The starting design is a 92-residue minibinder that lays three strands and a loop against a largely helical face of its target, a DUF4298 domain-containing protein from Burkholderiaceae.

Target sequence: MRAVDILERAKTAARDHLEYARFVRESEMLHDNDAQDEQQKSAYDACWFELEIVNALALSEWESAGNPSDWAAAWNERYREDAEELIANLCEILRQKKQ

Starting binder sequence: SPPRLRIRMFVLRSVYERMSDAQQQELEDIADALRAEPGVEVQYRVADTKVGNVTPEETLAGFRAALREMRETGEVRVNGNVRVYDLDREDQ

Here is the predicted structure of the unmutated complex.
């Protein structure tokens, strides 16, 4: 996925657990042309893994509850704030330029 | 060549610190056993994520279930502490 697409998708990625799961899945592989050096790629991958941990915990809880169609209260109460912080951190890494 | 499966496993640091040395070693032994499987890549981390309500026993149960399923079927289903990416299939 291209960095510009990640930055655009990030604006709404934490709206619900399914949008977040999709964002995490699709943002795993940064396009080769967008990784500026090994250090930035390493920082991106480490941050992405933190997003994936929140994703795994949220999906596990949702699935254990029987896949309810309305899970907004649980997502907003338990996961959304941390997801938003991690998304912002991921985007900050993408906006940094090698000097 | 690329792996057929990528498995991501984690334990929350707050949980890890409540585990015994034997429990901590078992997590690592399970990750190593999965890595020994043909075509399997394992990423295992002690995570600083503060979200979640997972216990030491739930974490061990998840790791043990992943290893058991791999040995019995050659596959692993997703659970709360284990995520599996089948690189030979389009993943959704």
């Amino acid at each position: 996925m291209r960095a510009v697409d990640i930055l655009e998708r990030a604006k709404t990625a934490a709206r619900d657990h399914l949008e977040y799961a999709r964002f995490v899945r699709e943002s795993e592989m940064l396009h080769d042309n967008d990784a500026q050096d090994e250090q930035q790629k390493s920082a991106y991958d480490a941050c992405w893994f933190e997003l994936e941990i929140v994703n795994a915990l949220a999906l596990s809880e949702w699935e254990s509850a029987g896949n309810p169609s309305d899970w907004a209260a649980a997502w907003n109460e338990r996961y959304r704030e941390d997801a938003e912080e991690l998304i912002a951190n991921l985007c900050e890494i993408l906006r940094q330029k090698k000097q | 060549s690329p792996p057929r499966l990528r498995i991501r496993m984690f334990v929350l640091r707050s949980v890890y610190e409540r585990m015994s040395d034997a429990q901590q070693q078992e997590l690592e032994d399970i990750a190593d056993a999965l890595r020994a499987e043909p075509g399997v890549e394992v990423q295992y981390r002690v995570a600083d994520t503060k979200v979640g309500n997972v216990t030491p026993e739930e974490t061990l149960a998840g790791f043990r279930a992943a290893l058991r399923e791999m040995r019995e079927t050659g596959e692993v289903r997703v659970n709360g502490n284990v995520r599996v990416y089948d690189l030979d299939r389009e993943d959704q």

On the binder's first strand, R6 and R8 pair with target E28, and F10 sits on a nonpolar patch. The second strand places R45 against target F49, and the following loop brings T49 and V51 to the surface. On the third strand, R83 and Y85 meet target E52, while the terminal Q92 hydrogen-bonds to target R25.

Every structure and effect described here comes from a computed model of the interface, not from measurement. Each candidate is compared with the template, meaning the best design so far.

## Candidate 1: F10I and V54M

Problem: Binder F10 rests on target I53, A56 and L57, while binder V54, in a loop, has no steady partner. What do F10I and V54M do together?

Solution: They are predicted to weaken binding, and the binder can no longer be placed with confidence. Losing the broad aromatic ring is a plausible cause, though the two substitutions are not separated.

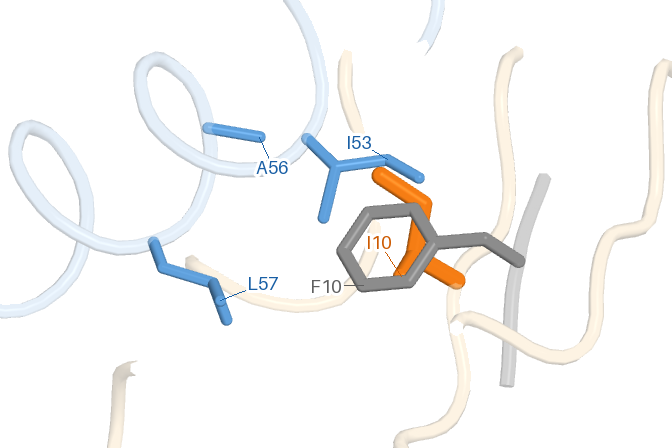
F10I beside target I53, A56 and L57, with the old side chain gray, the new one orange and target residues blue. Only one of the repeated predictions is pictured each time, with dashes for its possible hydrogen bonds; the description keeps to bonds found in a majority of the models.

## Candidate 2: R45F

Problem: Binder R45, on the second strand, lies against target F49. How does R45F fare beside that ring?

Solution: Computed binding goes down. No reliable bound arrangement emerges, so contacts cannot explain the result. A rigid ring may fit poorly where a flexible chain lay.

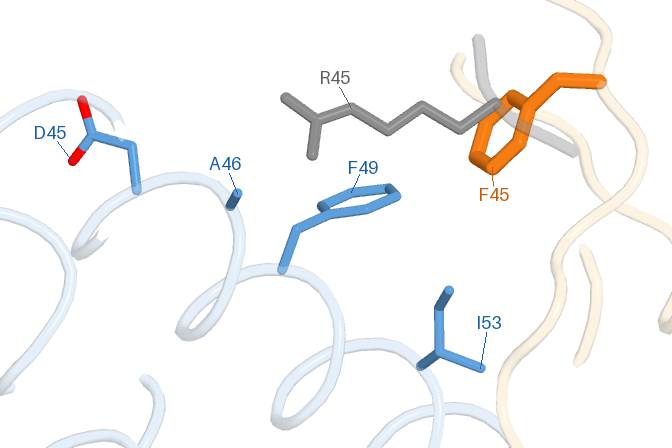
R45F with target D45, A46, F49 and I53.

## Candidate 3: R6A and R8N

Problem: Binder R6 and R8 both form salt bridges with target E28, and R8 also leans on target W48 and F49. What follows from R6A with R8N?

Solution: The pair is predicted to destabilize the complex, leaving the binder's position uncertain. Removing both charges and the long side chain at position 8 probably costs attraction and packing, but neither substitution can be blamed alone.

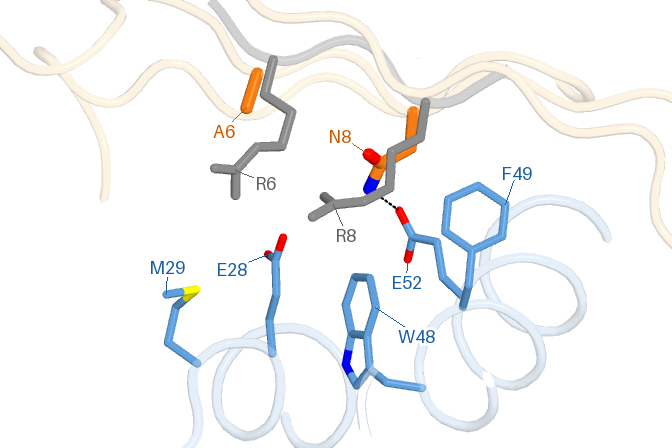
R6A and R8N with target E28, M29, W48, F49 and E52.

## Candidate 4: T49R and V78D

Problem: Binder T49 hydrogen-bonds to target E50 and touches I53, while binder V78 has no lasting target contact. What do the loop substitutions T49R and V78D bring?

Solution: Computed binding goes up sharply, and this becomes the template. R49 lies against target I53 and L86 and forms a salt bridge with E85. Elsewhere, binder L12 gains contact with target L57, and binder R6 loses its bridge to E28. Arginine's reach may help, but D78 could contribute indirectly, so the credit belongs to the pair.

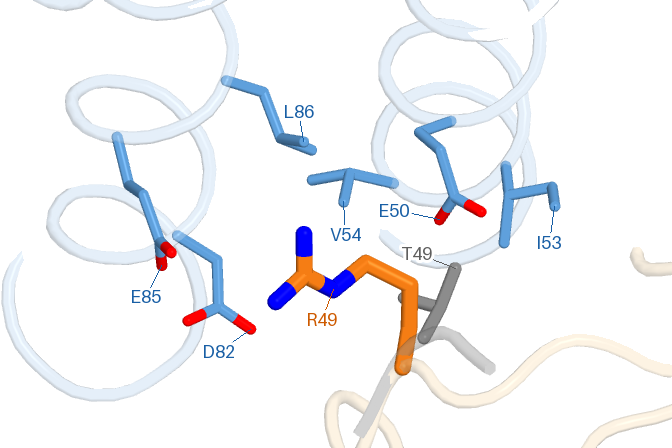
T49R with target E50, I53, V54, D82, E85 and L86.

## Candidate 5: R6E

Problem: Binder R6, on the first strand, now only grazes target E28. Does reversing its charge with R6E matter?

Solution: It is predicted to weaken binding greatly. E6 puts a negative charge near target E28, and binder R49 loses its bridge to target E85. Repulsion is the likely cause, since charges interact even without close packing.

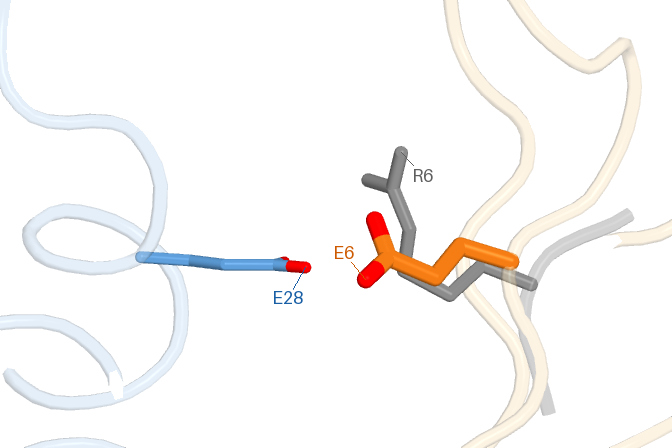
R6E with target E28.

## Candidate 6: Q43I

Problem: On the second strand, binder Q43 just brushes target F49. What does the nonpolar substitution Q43I do?

Solution: Computed binding holds about level, and the template keeps Q43. Both I43 and binder F10 now press against target F49, but the added packing apparently offers little net benefit.

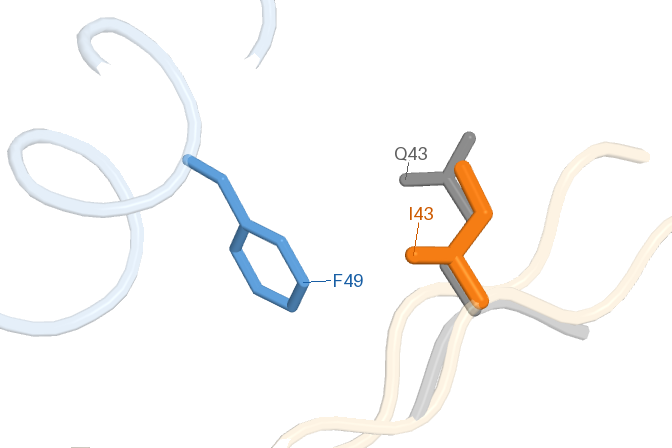
Q43I with target F49.

## Candidate 7: R49P

Problem: From its loop, binder R49 touches target I53 and L86 and pairs with E85. What happens with R49P?

Solution: The substitution is predicted to destabilize the complex severely. P49 trades those partners for contact with target E50. Proline also restricts the backbone and lacks an amide hydrogen, so a distorted loop may matter more than the missing charge.

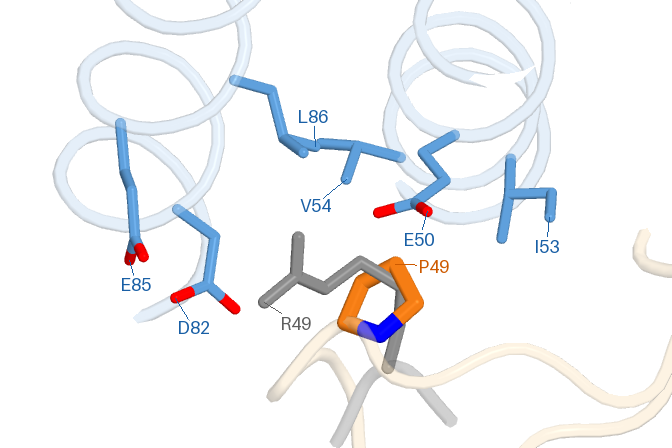
R49P with target E50, I53, V54, D82, E85 and L86.

## Candidate 8: Y85R

Problem: In the template, binder Y85 on the third strand makes only glancing contact with target E28. How does Y85R compare?

Solution: It is predicted to strengthen binding and joins the template. R85 settles against target E28 and forms a salt bridge, although binder R49 loses its bridge to target E85. The gain may reflect the new charge pair, removal of an ill-suited ring, or both.

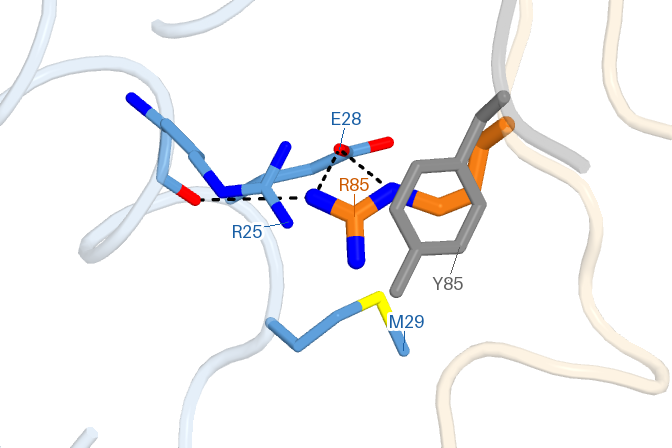
Y85R with target R25, E28 and M29.

## Candidate 9: V51L

Problem: Binder loop residue V51 sits against target L57 and Y79. What does the extra carbon of V51L change?

Solution: Predicted binding is much the same, so V51 stays. Leucine keeps both partners and adds target V54 and D82. Meanwhile, binder R49 regains its bridge to target E85 but leaves target V54, so the rearrangement may amount to an even trade.

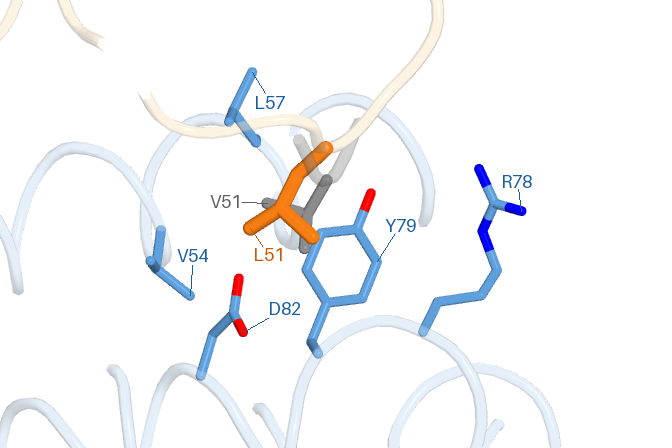
V51L with target V54, L57, R78, Y79 and D82.

## Candidate 10: A47S

Problem: Binder A47, on the second strand, touches target I53. What comes of adding a hydroxyl through A47S?

Solution: Computed binding goes up, and S47 enters the template. Serine hydrogen-bonds to target E50, while binder R49 switches its salt bridge from E50 to E85. Binder R45 also gains contact with target A46, and binder V54 with target L57. A small donor probably suits this spot because it satisfies the carboxylate without crowding its neighbours.

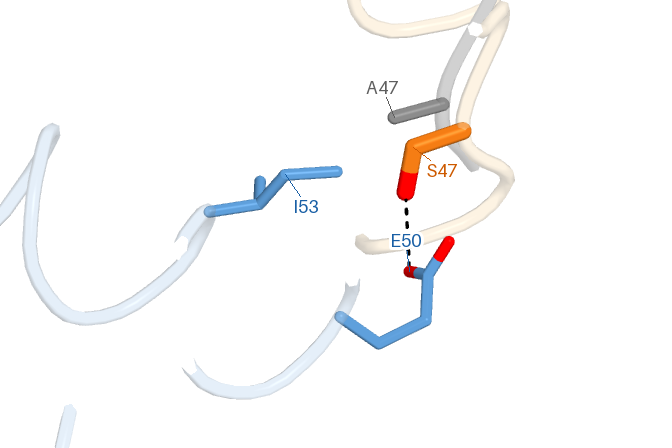
A47S with target E50 and I53.

## Candidate 11: G80I

Problem: Binder loop residue G80 skims target A56, L57 and S60. What happens when G80I gives it a branched side chain?

Solution: The predicted stability of the complex hardly moves, and glycine stays. I80 meets target S60, binder F10 exchanges target A56 for F49, and binder R49 adds a bridge to target E50. There seems to be room here, but little reward for filling it.

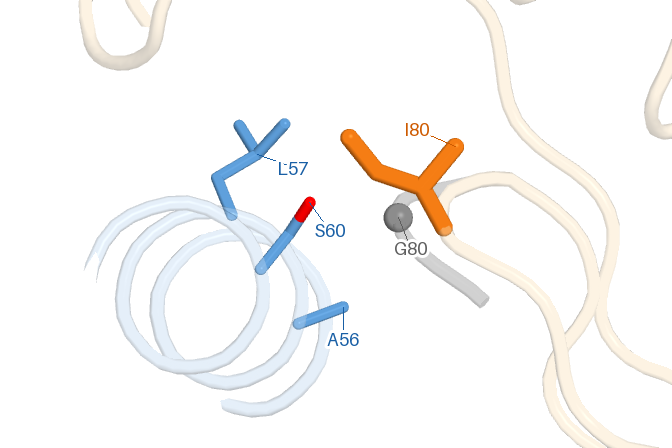
G80I with target A56, L57 and S60.

## Candidate 12: R83Y

Problem: Binder R83, on the third strand, lies across target E52 and A56 and forms a salt bridge with E52. What is the effect of R83Y?

Solution: Computed binding goes down steeply. Tyrosine retains only A56. Binder F10 also loses target A56 and binder V54 loses target L57, though binder R49 and V51 gain contacts. The pairing with E52 is probably important, and a neutral ring cannot reproduce it.

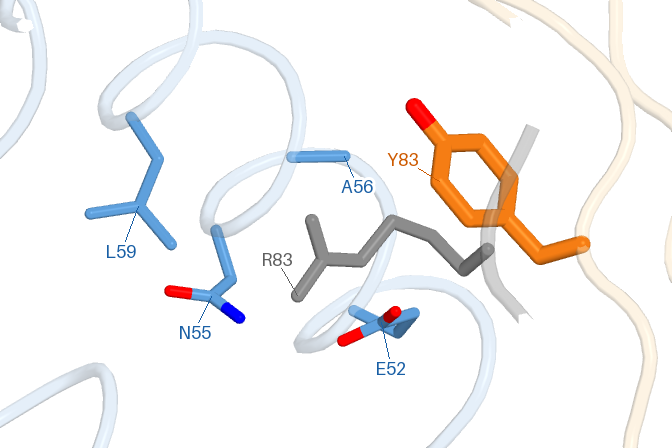
R83Y with target E52, N55, A56 and L59.

## Candidate 13: K50A

Problem: Binder loop residue K50 has a faint contact with target D82. Does trimming it with K50A make a difference?

Solution: Computed binding is essentially unchanged, and the template keeps K50. Alanine is similarly marginal to D82, suggesting that the lysine's charge contributes little.

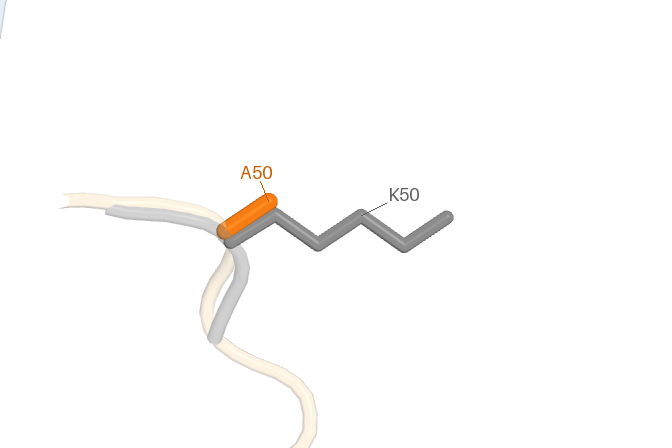
K50A, with no target residue close enough to be drawn.

## Candidate 14: G80P

Problem: Binder G80 is a flexible loop residue at the fringe of target A56, L57 and S60. How does the more rigid G80P fare?

Solution: It is predicted to leave binding about where it was and is not carried forward. P80 rests on target S60, while binder F10 gains target F49 and binder V51 gains target V54. Unlike position 49, this site appears to accommodate proline.

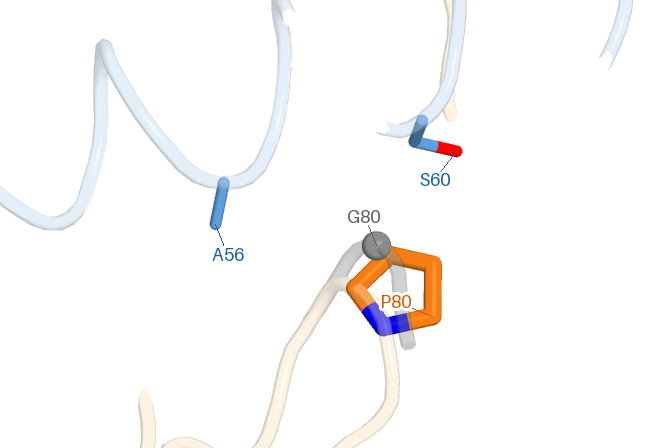
G80P with target A56 and S60.

## Candidate 15: R45A and G80P

Problem: Binder R45 now touches target A46 and F49, hydrogen-bonds to the A46 backbone and pairs with E50. Binder G80 still skims target A56, L57 and S60. What do R45A and G80P do together?

Solution: The complex is predicted to be about as stable as before, and the template stands. A45 keeps only target F49, and P80 meets S60. Binder F10, V51 and R85 gain target F49, V54 and M29, respectively. Since G80P alone changes little, arginine's polar contacts look dispensable, and the earlier trouble with phenylalanine may be one of shape.

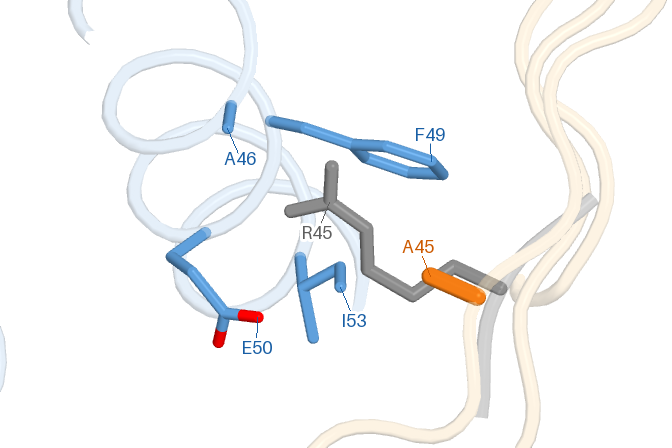
R45A with target A46, F49, E50 and I53.

## Candidate 16: N81F

Problem: Binder N81 sits in a loop without a consistent target partner. What does an aromatic ring do in N81F?

Solution: There is no appreciable change in computed binding, so N81 remains. The ring only brushes target L57, probably burying too little surface to matter.

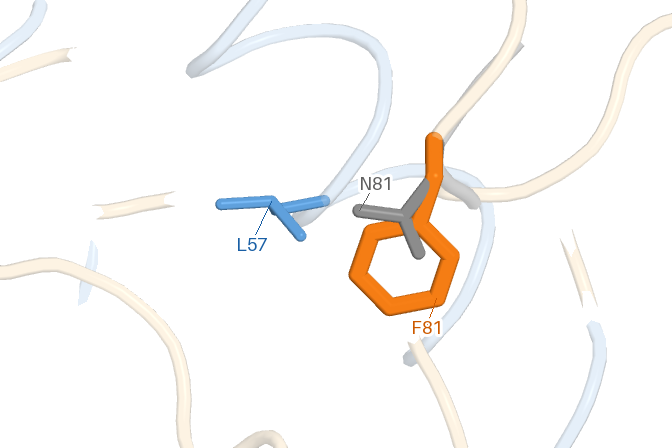
N81F with target L57.

## Candidate 17: R49Q and G80M

Problem: Binder R49 now lies on target V54 and L86 and forms salt bridges with D82 and E85. Binder G80 lightly touches target A56, L57 and S60. What follows from R49Q with G80M?

Solution: Computed binding stays roughly level, and neither substitution is kept. Q49 hydrogen-bonds to target E50 and contacts target I53 and V54, while M80 meets S60. Binder V51 gains target V54, and binder V54 loses target L57. The new contacts may offset the lost bridges, or those bridges may be worth little.

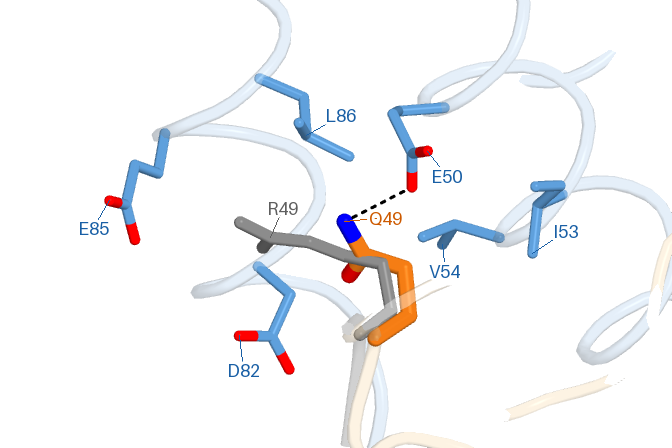
R49Q with target E50, I53, V54, D82, E85 and L86.

## Candidate 18: R49S

Problem: Binder R49 reaches target V54, L86, D82 and E85. What happens when R49S alone shortens it?

Solution: Predicted binding is about equal to that of the template, which keeps R49. Serine scarcely reaches target E50, I53 and V54. Again, binder V51 gains target V54 and binder V54 loses target L57. Arginine thus seems unnecessary in this template, which fits a backbone explanation for R49P, although that candidate lacks S47 and R85.

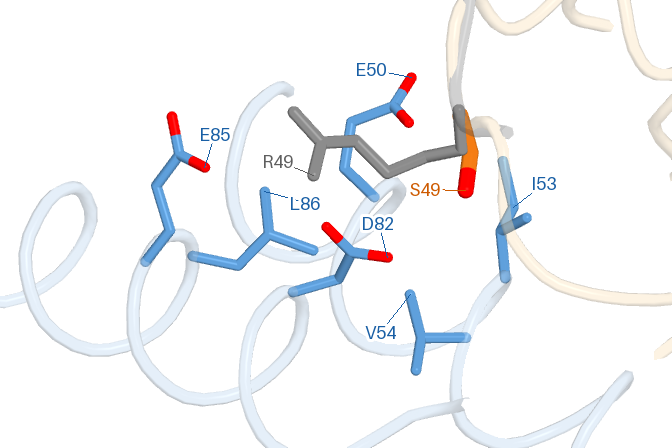
R49S with target E50, I53, V54, D82, E85 and L86.

## Candidate 19: R85V

Problem: Binder R85 forms a salt bridge from the third strand to target E28. How does the small, nonpolar R85V compare?

Solution: Computed binding barely shifts, and the template keeps R85. Valine only grazes E28, and binder R49 loses contact with target V54. The earlier gain from Y85R may therefore owe more to removing tyrosine than to adding charge.

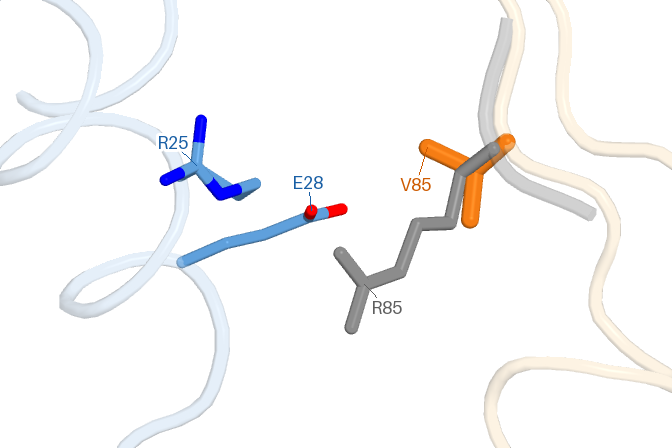
R85V with target R25 and E28.

## What this target wants

The best design overall is candidate 10, which carries A47S, T49R, V78D and Y85R and is predicted to bind far more strongly than the start.

Final binder sequence: SPPRLRIRMFVLRSVYERMSDAQQQELEDIADALRAEPGVEVQYRVSDRKVGNVTPEETLAGFRAALREMRETGEVRDNGNVRVRDLDREDQ

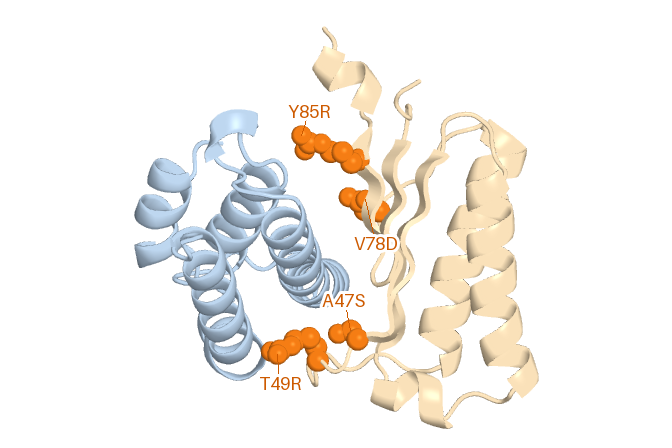
The whole final complex, with the target pale blue, the binder pale orange and side chains that differ from the start as orange spheres.

The predictions favor a binder that covers the target's nonpolar patch and meets the surrounding acids with positive charges or hydrogen-bond donors. Binder F10 covers target I53, A56 and L57, supported at L57 by binder L12 and V54. Binder R8 spans target E28, W48 and F49. An aromatic at 10 and arginine at 8 look worth keeping, though each is replaced only alongside another substitution. The clearest single-position preferences are arginine at 83, facing target E52, and serine at 47, facing target E50.

Other salt bridges appear more negotiable. T49R with V78D brings the largest predicted gain, yet the final template accepts serine at 49 or valine at 85, as well as alanine at 45 alongside G80P. Extra nonpolar bulk at binder positions 43, 51, 80 and 81 makes little difference to computed binding.

The predictions favor avoiding a negative charge at binder position 6 near target E28, proline at 49, phenylalanine at 45, and tyrosine at 83 or 85.